# Binder Design Walk-Through: A Minibinder Against a Bacterial Pyrophosphokinase

The target is 2-amino-4-hydroxy-6-hydroxymethyldihydropteridine pyrophosphokinase from Pseudomonadota.

Target sequence: MNHEVSHTLCYLGLGGNLGHPMALFDEVIDYFRAHSCAKAVRESLRFESAPVDATGPNYVNSVLELMWQGNAEQLLHTCMAIESQLGRVRTTRNAPRPIDVDVLLFGQQTVNTSQLKVPHPRMHLRRFVLDPLLQLNPEIEIPGLGPAKNHLPGTLDQIVKAI

Starting binder sequence, the first template: QRPPRFLFFKDLEPEQRRAIRAEFRRMRREGRDEAEMEPFLARDGRRYRATLRLSRPPVEKALIQEL

Co-folded model of the target and the binder:
């Protein structure tokens, strides 16, 4: 066994509703599959939900599972780098970013992140996070909050459907 | 040449943590989804900058990276 290689099982949230979110999600997946620090990349089903303002396009969400060689800050830096790369088409500084790539879980650790980052403090309240996450790993635990599946019933008033 | 250094939010001085929290609140009020904070000198003698982003759902993320 090669003990010099250390990987952490991580979960990333993908979200977007501008431009071509399905194509942008594909680009994020390709990025991580080509990345030297990432392996075993799996994507959940993609889900659609109503926009917050009721007048915009529906949101698309999914979750990526991957094994990451590095710490949580390096993973965050990588996520923010791809957000920037795919956001180069923004016409103003205030235009919404076309894709968000968020760290949801970094193993079962909380010490690698601030209380503002990982685990996301409200991920258990959002069906568009829970549905894709539980589709990938039905028994996943959220540190400090117990099994993610136990939080799904409280979110069923949120309209979310698989694409 | 060398890998970038990062700080954890929890390891920042209290005044810097308060400044970051205040900027997230301002970003929400103003509808901005990103901000770069002014650089600061940490206790280790190195300079850092916090890059803040809000995603949807609102996920506050702050990367505190050495300059």
């Amino acid at each position: 066994m090669n003990h010099e290689v250390s990987h952490t099982l991580c979960y990333l949230g993908l979200g977007g509703n501008l431009g071509h979110p399905m194509a942008l999600f594909d680009e994020v997946i390709d990025y991580f599959r080509a990345h030297s620090c990432a392996k075993a990349v799996r994507e959940s089903l993609r889900f659609e939900s109503a926009p917050v303002d009721a007048t915009g396009p529906n949101y698309v969400n999914s979750v990526l599972e991957l094994m990451w060689q590095g710490n949580a800050e390096q993973l965050l830096h990588t996520c923010m780098a791809i957000e920037s790369q795919l956001g180069r088409v923004r016409t103003t500084r205030n235009a919404p970013r076309p894709i968000d790539v968020d760290v949801l879980l970094f193993g079962q650790q909380t010490v690698n992140t601030s209380q503002l980052k990982v685990p996301h403090p409200r991920m258990h309240l959002r069906r568009f996070v829970l549905d894709p996450l539980l589709q990938l790993n039905p028994e996943i635990e959220i540190p400090g909050l117990g099994p993610a599946k136990n939080h799904l019933p409280g979110t069923l008033d949120q309209i979310v459907k698989a694409i | 040449q060398r890998p970038p250094r990062f700080l954890f939010f929890k390891d920042l001085e209290p005044e810097q943590r308060r400044a970051i929290r205040a900027e997230f609140r301002r970003m929400r009020r103003e509808g901005r989804d990103e901000a770069e904070m002014e650089p600061f000198l940490a206790r280790d003698g190195r300079r850092y900058r916090a890059t803040l982003r809000l995603s949807r759902p609102p996920v506050e993320k702050a990367l505190i990276q050495e300059l």

Every structure described here, and every rise or fall in binding, is a computed estimate and not a laboratory measurement.

1. Consider E60L. Relative to the template, the predicted affinity of this binder for the target is lowered. Residue 60 lies on the binder's fourth strand, where Glu60 rests against the target's Leu116. Leucine trades a charged side chain for a greasy one of similar size, which looks reasonable beside another leucine. However, the model cannot place the new side chain with confidence, so the contacts do not explain the loss. Glu60 stays in the template.

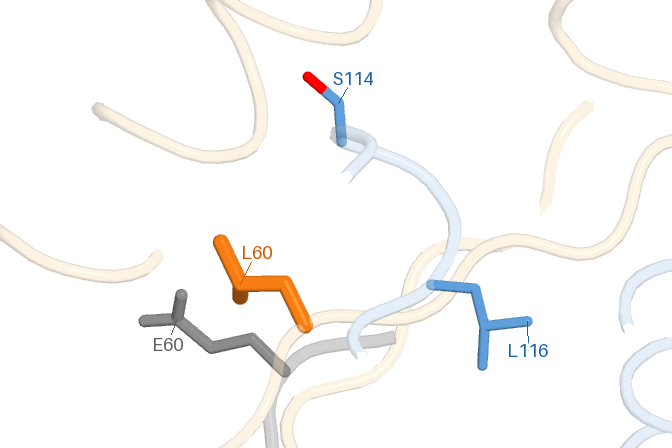
Close-up of E60L, with the old side chain in gray, the new one in orange and the target's Ser114 and Leu116 in blue. In every panel, a dashed line is a polar contact in that particular model; only those that persist from model to model count as bonds in the text.

2. Logged R21K. Predicted affinity for the target: worsened. Residue 21 is on the binder's first helix, and Arg21 has no lasting contact with the target in the template. Lysine keeps the positive charge on a differently shaped side chain, and its modelled position is uncertain. With no dependable contact before or after the mutation, there is nothing here to account for the drop. The template keeps Arg21.

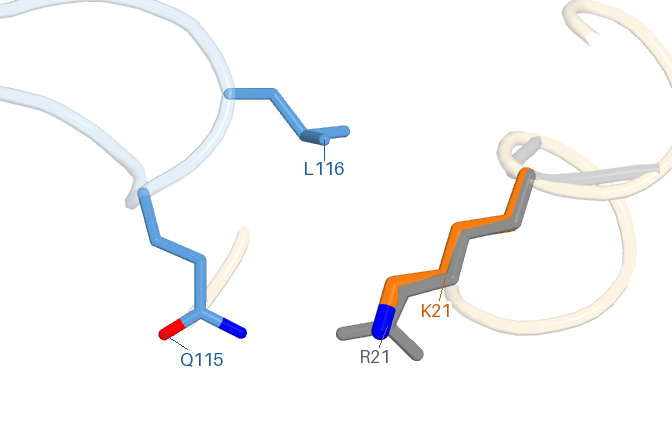
Close-up of R21K, the variant laid onto the earlier design's pose, with the target's Gln115 and Leu116.

3. The grip of the F8H/R21E variant on the target is predicted to tighten. Residue 8 sits in a loop near the binder's start, where Phe8 lies against the target's Glu73 and Asn112. His8 still touches Glu73 and now hydrogen-bonds to it, a plausible benefit, since a phenylalanine side chain offers an acid no such bond. On the first helix, Glu21 only grazes the target's Ser114. Elsewhere, the binder's Phe24, Pro57 and Val59 pick up contacts with the target's Ser114, His120 and Lys117, while Phe6, Asp33 and Thr51 each give one up. The two mutations came together, so neither can claim the gain. Both carry forward in the new template.

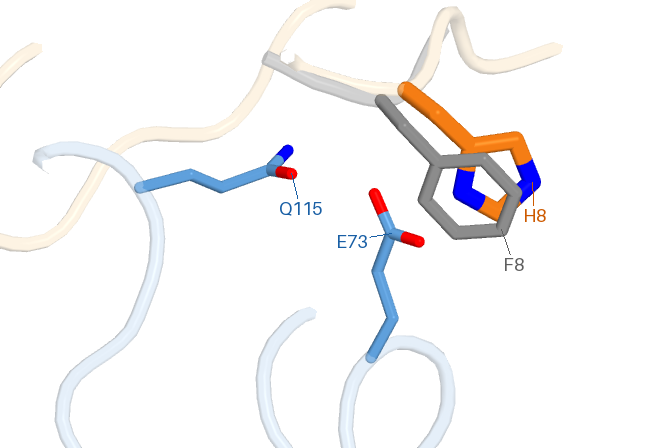
Close-up of F8H, the old binder laid onto the new pose, with the target's Glu73 and Gln115.

4. E21D on the binder: predicted binding down vs. the template. Aspartate has the same charge as glutamate on a shorter side chain. In the model, Asp21 forms a salt bridge with the target's Lys117, where Glu21 merely brushed Ser114. That sounds like an improvement, but the whole binder shifts. Phe9 loses its backbone hydrogen bond to the target's Gln115, and Phe24 and Pro57 leave Ser114 and His120. One reading is that the new salt bridge does not repay the rearrangement. Glu21 stays.

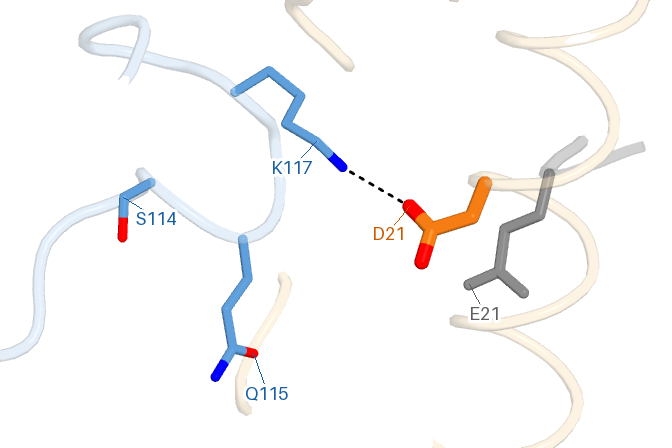
Close-up of E21D, with the target's Ser114, Gln115 and Lys117.

5. Annotation for R53K: affinity-reducing by prediction, and strongly so. Arg53, on the binder's third strand, is one of the busiest residues in the template. Its side chain hydrogen-bonds to the backbone of the target's Met80 and to Ser84, forms a salt bridge with Glu83, and lies against Met80 and Arg97. Lysine keeps the charge, but the model no longer places the side chain reliably. A likely reason for the loss is that lysine has fewer hydrogen-bonding groups than arginine, so it cannot serve as many partners at once. The template retains Arg53.

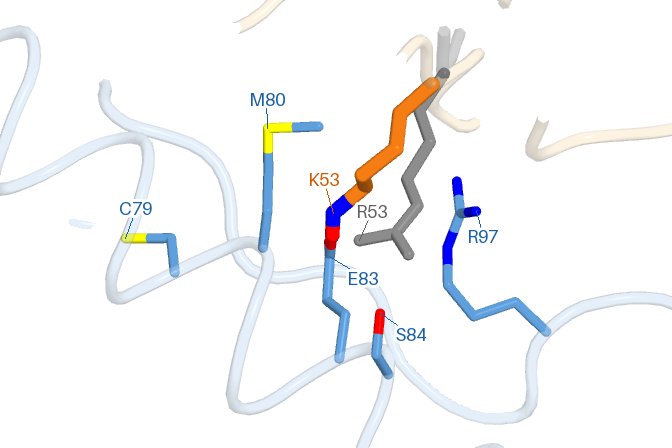
Close-up of R53K, with the target's Cys79, Met80, Glu83, Ser84 and Arg97.

6. Scored E21L. Verdict: a large predicted loss. This mutation returns to the first helix, replacing the acid that grazes the target's Ser114 with a greasy side chain of similar size. Leu21 has no trustworthy modelled position. Leucine cannot hydrogen-bond through its side chain, which may suit it poorly to a serine, but the template's contact here is so slight that it hardly explains a fall of this size. Glu21 remains.

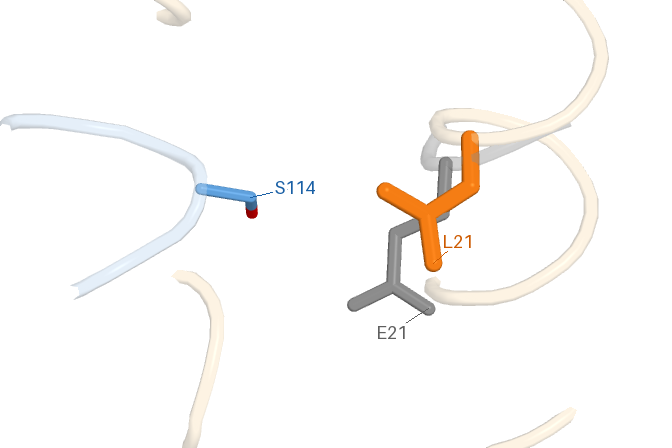
Close-up of E21L, with the target's Ser114.

7. Consider E21Y. Relative to the template, the predicted affinity of this binder for the target is greatly lowered. Tyrosine brings an aromatic ring and a hydroxyl group to the same helix position, yet Tyr21 finds no stable partner on the target. Around it, Phe24 loses its contact with the target's Ser114, Pro57 with His120 and Val59 with Lys117. Phe6, Asp33 and Thr51 gain contacts with Gln74, Arg97 and Met80. Tyrosine's bulk may disturb the neighboring fit, though the mixed exchange does not settle the matter. The template is unchanged.

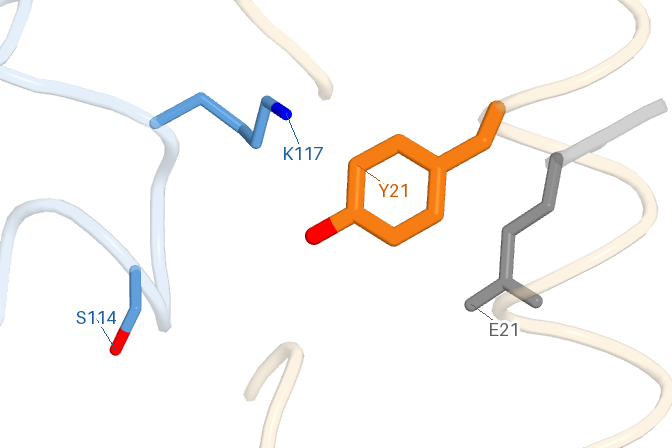
Close-up of E21Y, with the target's Ser114 and Lys117.

8. Logged E21I/I64V. Predicted affinity for the target: much worsened. Ile21 puts a branched, greasy side chain on the first helix, and it makes no lasting contact. Val64, on the fourth strand, is slightly smaller than the isoleucine it replaces, and the light touch that Ile64 had on the target's Gln115 disappears. Val59 also lets go of the target's Lys117 and Pro121, and Phe24 of Ser114. A shorter side chain could explain the lost touch at Gln115, but the two mutations cannot be separated here. Neither is kept.

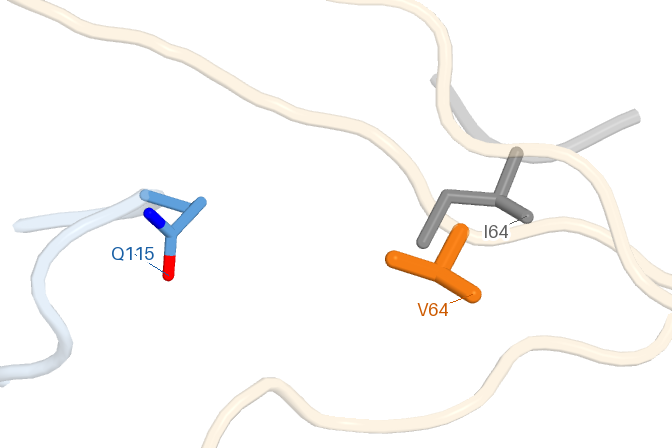
Close-up of I64V, with the target's Gln115.

9. The grip of the E36K variant on the target is predicted to loosen considerably. Residue 36 is on the binder's first strand and has no lasting contact with the target, either as glutamate or as lysine. The changes appear elsewhere: His8 moves off the target's Glu73, Phe9 loses its backbone hydrogen bond to Gln115, and Phe24 leaves Ser114. In return, Asp33, Thr51 and Ser55 gain contacts with Arg97, Met80 and Asp100. The mutation reverses a charge, but direct contacts do not show why that should cost so much. Glu36 stays.

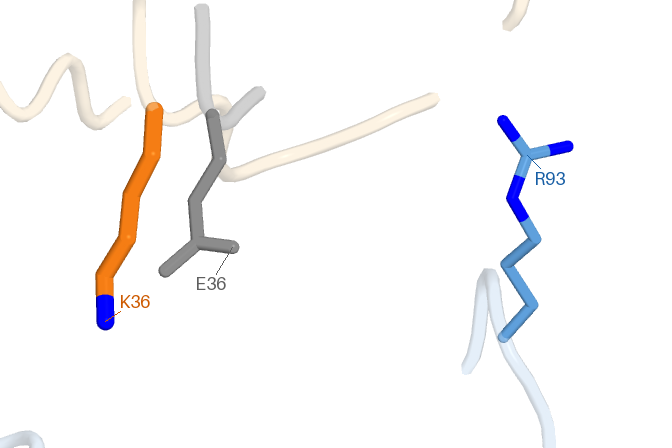
Close-up of E36K, with the target's Arg93.

10. K61A/L63K on the binder: predicted binding far down vs. the template. Both residues are on the fourth strand. Lys61 forms salt bridges with the target's Glu83 and Asp102, hydrogen-bonds through its side chain to the backbone of Val101, and lies along Leu76 and Met80. Leu63 nestles against His77 and Met80. In the variant, neither new side chain can be placed with confidence. Alanine cannot form salt bridges, and lysine brings a charge to a largely greasy spot, so either change could plausibly hurt. The pair does not reveal which matters more. Lys61 and Leu63 remain.

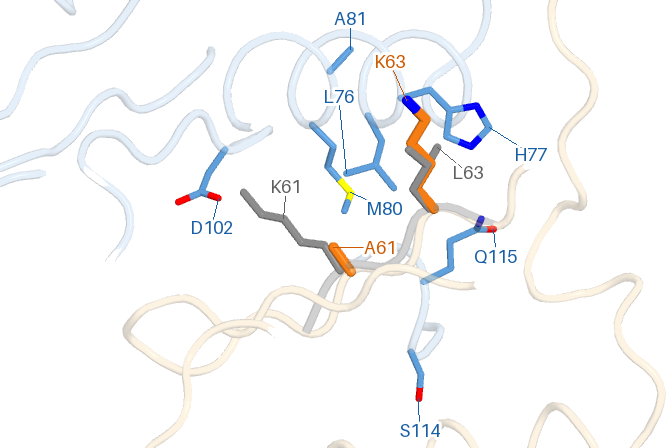
Close-up of K61A/L63K, the variant laid onto the earlier design's pose, with the target's Leu76, His77, Met80, Ala81, Asp102, Ser114 and Gln115.

11. Annotation for P57Y: affinity-reducing by prediction. Pro57 sits in the loop before the fourth strand, touching the target's His120, Arg122 and Phe128. Tyr57 keeps only Phe128, a natural partner for another aromatic ring. Nearby, Val59 loses Lys117 and Pro121, while Phe24 loses Ser114. Some contacts appear farther away, including Phe6 with Glu73 and Ser55 with Asp100. The larger, more flexible residue perhaps fits this loop less neatly than compact, rigid proline. Pro57 is retained.

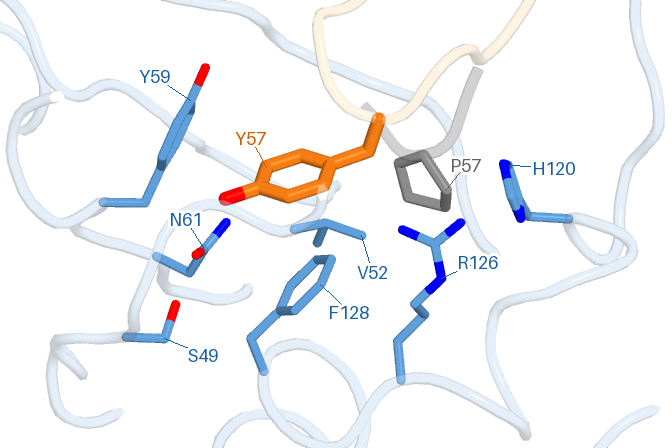
Close-up of P57Y, with the target's Ser49, Val52, Tyr59, Asn61, His120, Arg126 and Phe128.

12. Scored E60D. Verdict: a large predicted loss. In the current template, Glu60 hydrogen-bonds to the target's Ser114 and forms a salt bridge with Lys117. Aspartate has the same charge but is shorter, and Asp60 only skims Ser114 and Gln115. The salt bridge and hydrogen bond both vanish, as does Phe9's backbone hydrogen bond to Gln115. The simplest inference is that aspartate is too short to hold these partners. Glu60 stays.

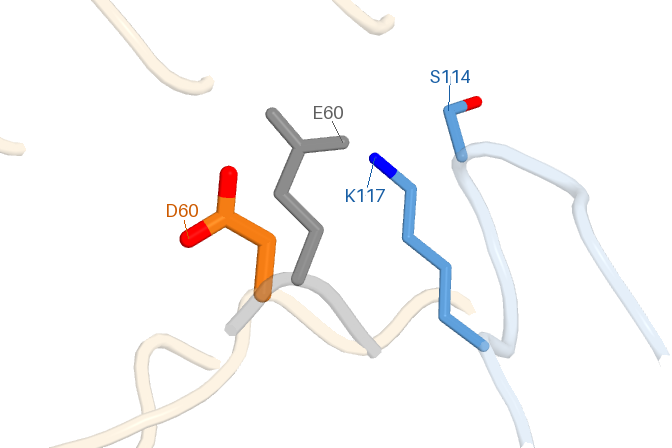
Close-up of E60D, with the target's Ser114 and Lys117.

13. Consider E36D. Relative to the template, the predicted affinity of this binder for the target is greatly lowered. This is a milder change on the first strand than a charge reversal, since aspartate is simply a shorter acid. Again, residue 36 has no lasting contact before or after. Phe24, Pro57 and Val59 lose contacts with the target's Ser114, His120 and Lys117, while Asp33, Ser55 and Pro57 gain others with Arg97, Asp100 and Arg126. The contacts do not explain the size of the fall. Glu36 stays.

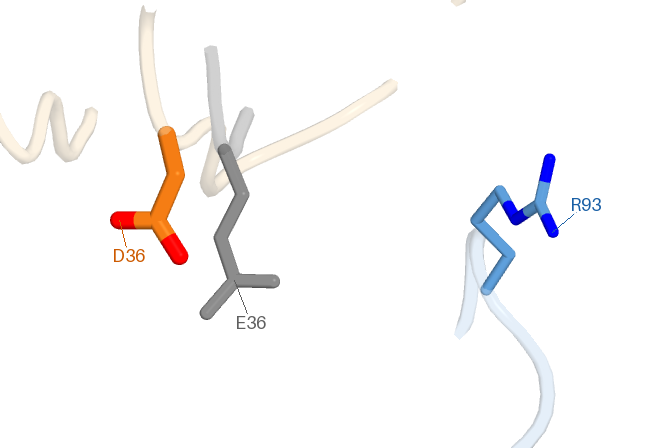
Close-up of E36D, with the target's Arg93.

14. Logged A62I. Predicted affinity for the target: much worsened. Ala62 is on the fourth strand, where its backbone pairs with the backbone of the target's Gln115 and also bonds to that residue's side chain. Ile62 still touches Gln115 but loses the backbone-to-backbone bond. Glu60's hydrogen bond to Ser114 goes too, along with Val59's contact with Lys117. Isoleucine is much bulkier than alanine, and may crowd a strand that needs to lie close to the target. The template keeps Ala62.

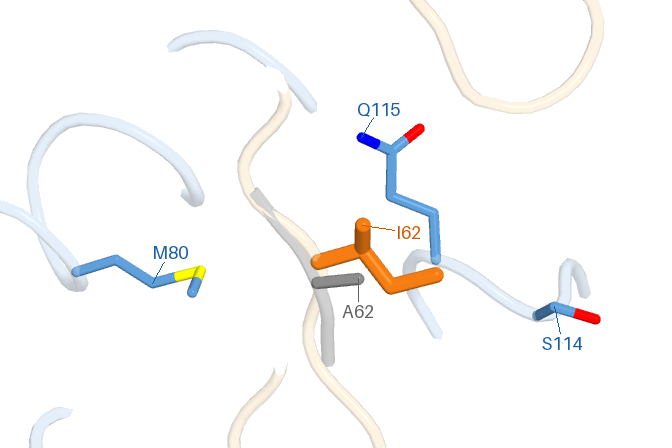
Close-up of A62I, with the target's Met80, Ser114 and Gln115.

15. The grip of the F24Q variant on the target is predicted to loosen. Phe24, on the first helix, lies against the target's Ser114. Gln24 instead hydrogen-bonds through its side chain to the backbone of that serine. Glu21 also gains a hydrogen bond to Ser114, but Glu60 loses its own. The polar swap therefore makes chemical sense locally without an overall benefit; losing the greasy aromatic surface may outweigh the new bond. Phe24 remains.

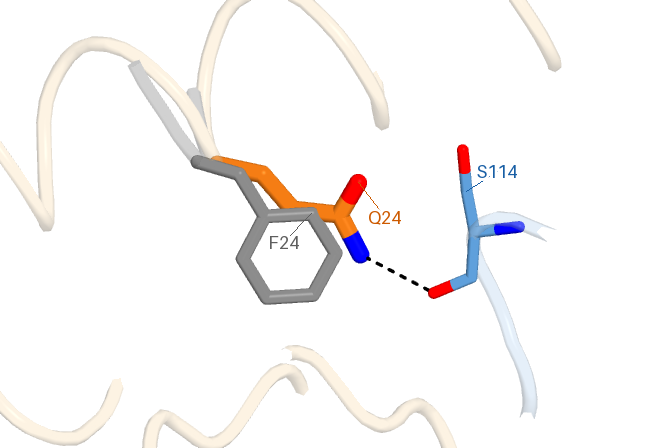
Close-up of F24Q, with the target's Ser114.

16. V59S/A62Q on the binder: predicted binding far down vs. the template. Both mutations fall on the fourth strand. Val59 touches the target's Lys117, His120 and Pro121, while Ser59 only grazes His120. Gln62 keeps backbone pairing with Gln115 and adds a side-chain hydrogen bond to the backbone of Ser114, yet the binder shifts and Glu34 loses its salt bridge with Arg97. Serine's smaller, polar side chain offers less greasy surface, a possible part of the cost, but the two mutations cannot be judged separately. Val59 and Ala62 stay.

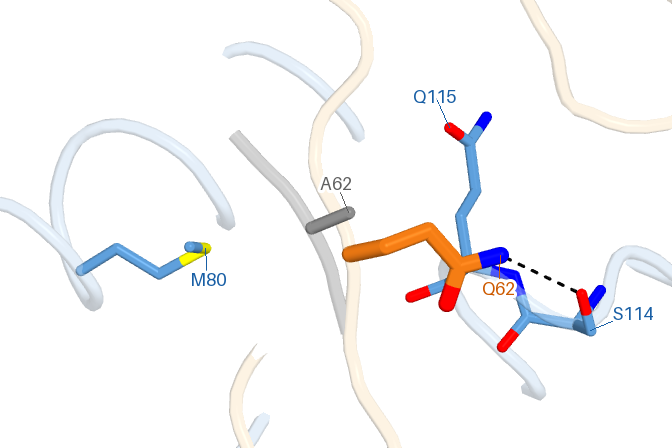
Close-up of A62Q, with the target's Met80, Ser114 and Gln115.

17. Annotation for E60R/A62E: strongly affinity-reducing by prediction. On the same strand, arginine replaces the glutamate that pairs with the target's Lys117, and glutamate replaces the small alanine beside Gln115. Neither new side chain has a dependable modelled position. Arg60 would bring a positive charge toward a positive lysine, so repulsion is a reasonable suspicion, but Glu62 arrives at the same time and may share the blame. Neither mutation is carried forward.

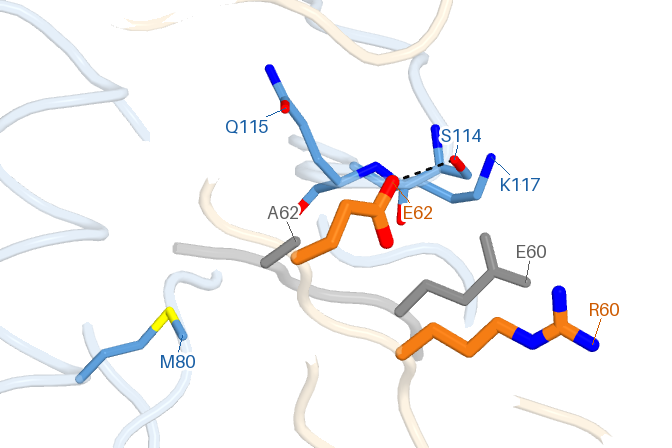
Close-up of A62E/E60R, with the target's Met80, Ser114, Gln115 and Lys117.

18. Scored D33K/K61R. Verdict: a large predicted loss. Asp33, in the loop before the first strand, forms salt bridges with the target's Arg90 and Arg97. Lys61, on the fourth strand, does the same with Glu83 and Asp102. Lys33 reverses the first charge, while Arg61 preserves the second on a larger side chain; neither is placed reliably. Putting a lysine before two arginines invites repulsion, though the contribution of K61R remains unknown. Asp33 and Lys61 stay.

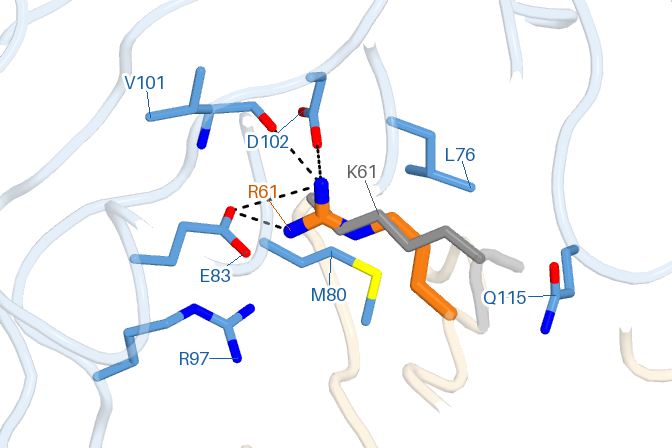
Close-up of K61R, with the target's Leu76, Met80, Glu83, Arg97, Val101, Asp102 and Gln115.

19. Consider E60Q. Relative to the template, the predicted affinity of this binder for the target is greatly raised. Glutamine is nearly the same size as glutamate but carries no charge. Gln60 gives up the salt bridge with the target's Lys117, though it still lies against that lysine, and its side chain hydrogen-bonds to the backbone of Ser114. Phe9 also resettles, leaving Ser114 and its bond to Gln115 for Glu73 and Leu76, with a new backbone hydrogen bond to Glu73. Perhaps an uncharged side chain that can still hydrogen-bond suits this spot better than a charged one. Gln60 enters the template.

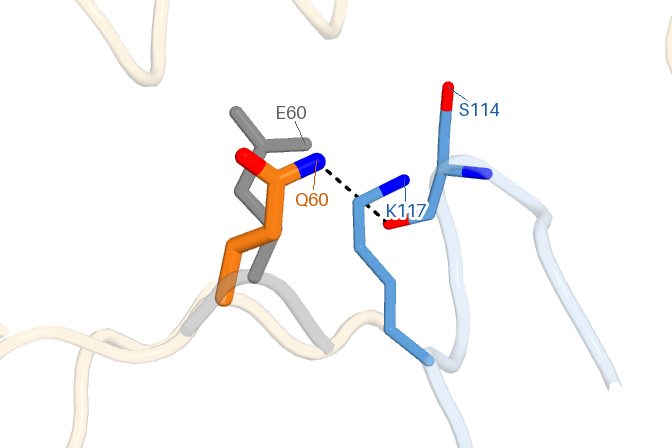
Close-up of E60Q, with the target's Ser114 and Lys117.

The overall best design is therefore the one carrying F8H, R21E and E60Q, with a predicted affinity far above that of the starting binder.

Best binder sequence: QRPPRFLHFKDLEPEQRRAIEAEFRRMRREGRDEAEMEPFLARDGRRYRATLRLSRPPVQKALIQEL

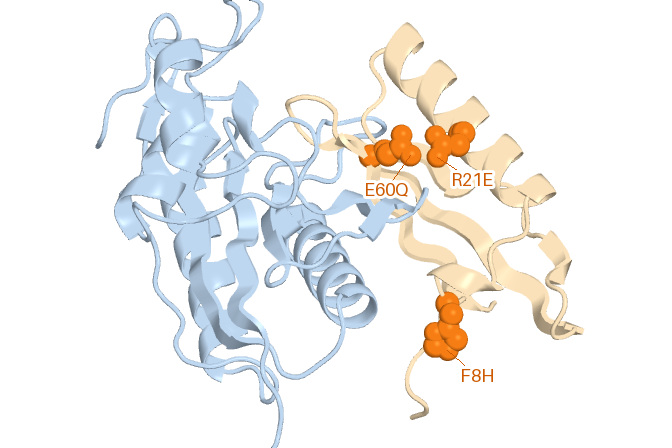
The whole final complex, with the target in pale blue, the binder in pale orange and the side chains that differ from the start as orange spheres.

What does this target want from a binder? The predictions favor matching its charged patches with opposite charges. The target's Arg97 meets the binder's Asp33 and Glu34, so acids belong there; the one design with a lysine at 33 fares far worse, though it also changes residue 61. The target's Glu83 and Asp102 call for a positive charge at 61, where lysine serves well. At 53, arginine is clearly favored over lysine, so charge alone is not enough.

The fourth strand carries much of the rest. Position 60 favors glutamine, which has both length and hydrogen-bonding ability without a charge; the shorter aspartate is predicted to be much worse, and leucine also loses in the original background. Position 62 favors small alanine beside the target's Gln115. Isoleucine is costly there by itself, while glutamine and glutamate were tried only alongside other mutations. Greasy side chains at 59 and 63 suit their surroundings, but the evidence against polar replacements likewise comes from paired mutations.

In the loops, compact Pro57 is favored over tyrosine, and Phe9 offers a broad greasy surface to the target's Leu76, Val111 and Leu116, although no replacement was tested. His8 can hydrogen-bond to the target's Glu73, but its benefit is not separated from that of Glu21. On the helix, phenylalanine is favored over glutamine at 24. Glutamate is favored at 21 over aspartate, leucine and tyrosine, and in the final model it hydrogen-bonds to the target's Ser114.

The predictions advise against reversing charges that already have partners, shortening side chains that reach theirs, or adding bulk where a strand lies close to the target. They also advise leaving Glu36 alone: both replacements are predicted to be costly, for reasons the contacts do not reveal.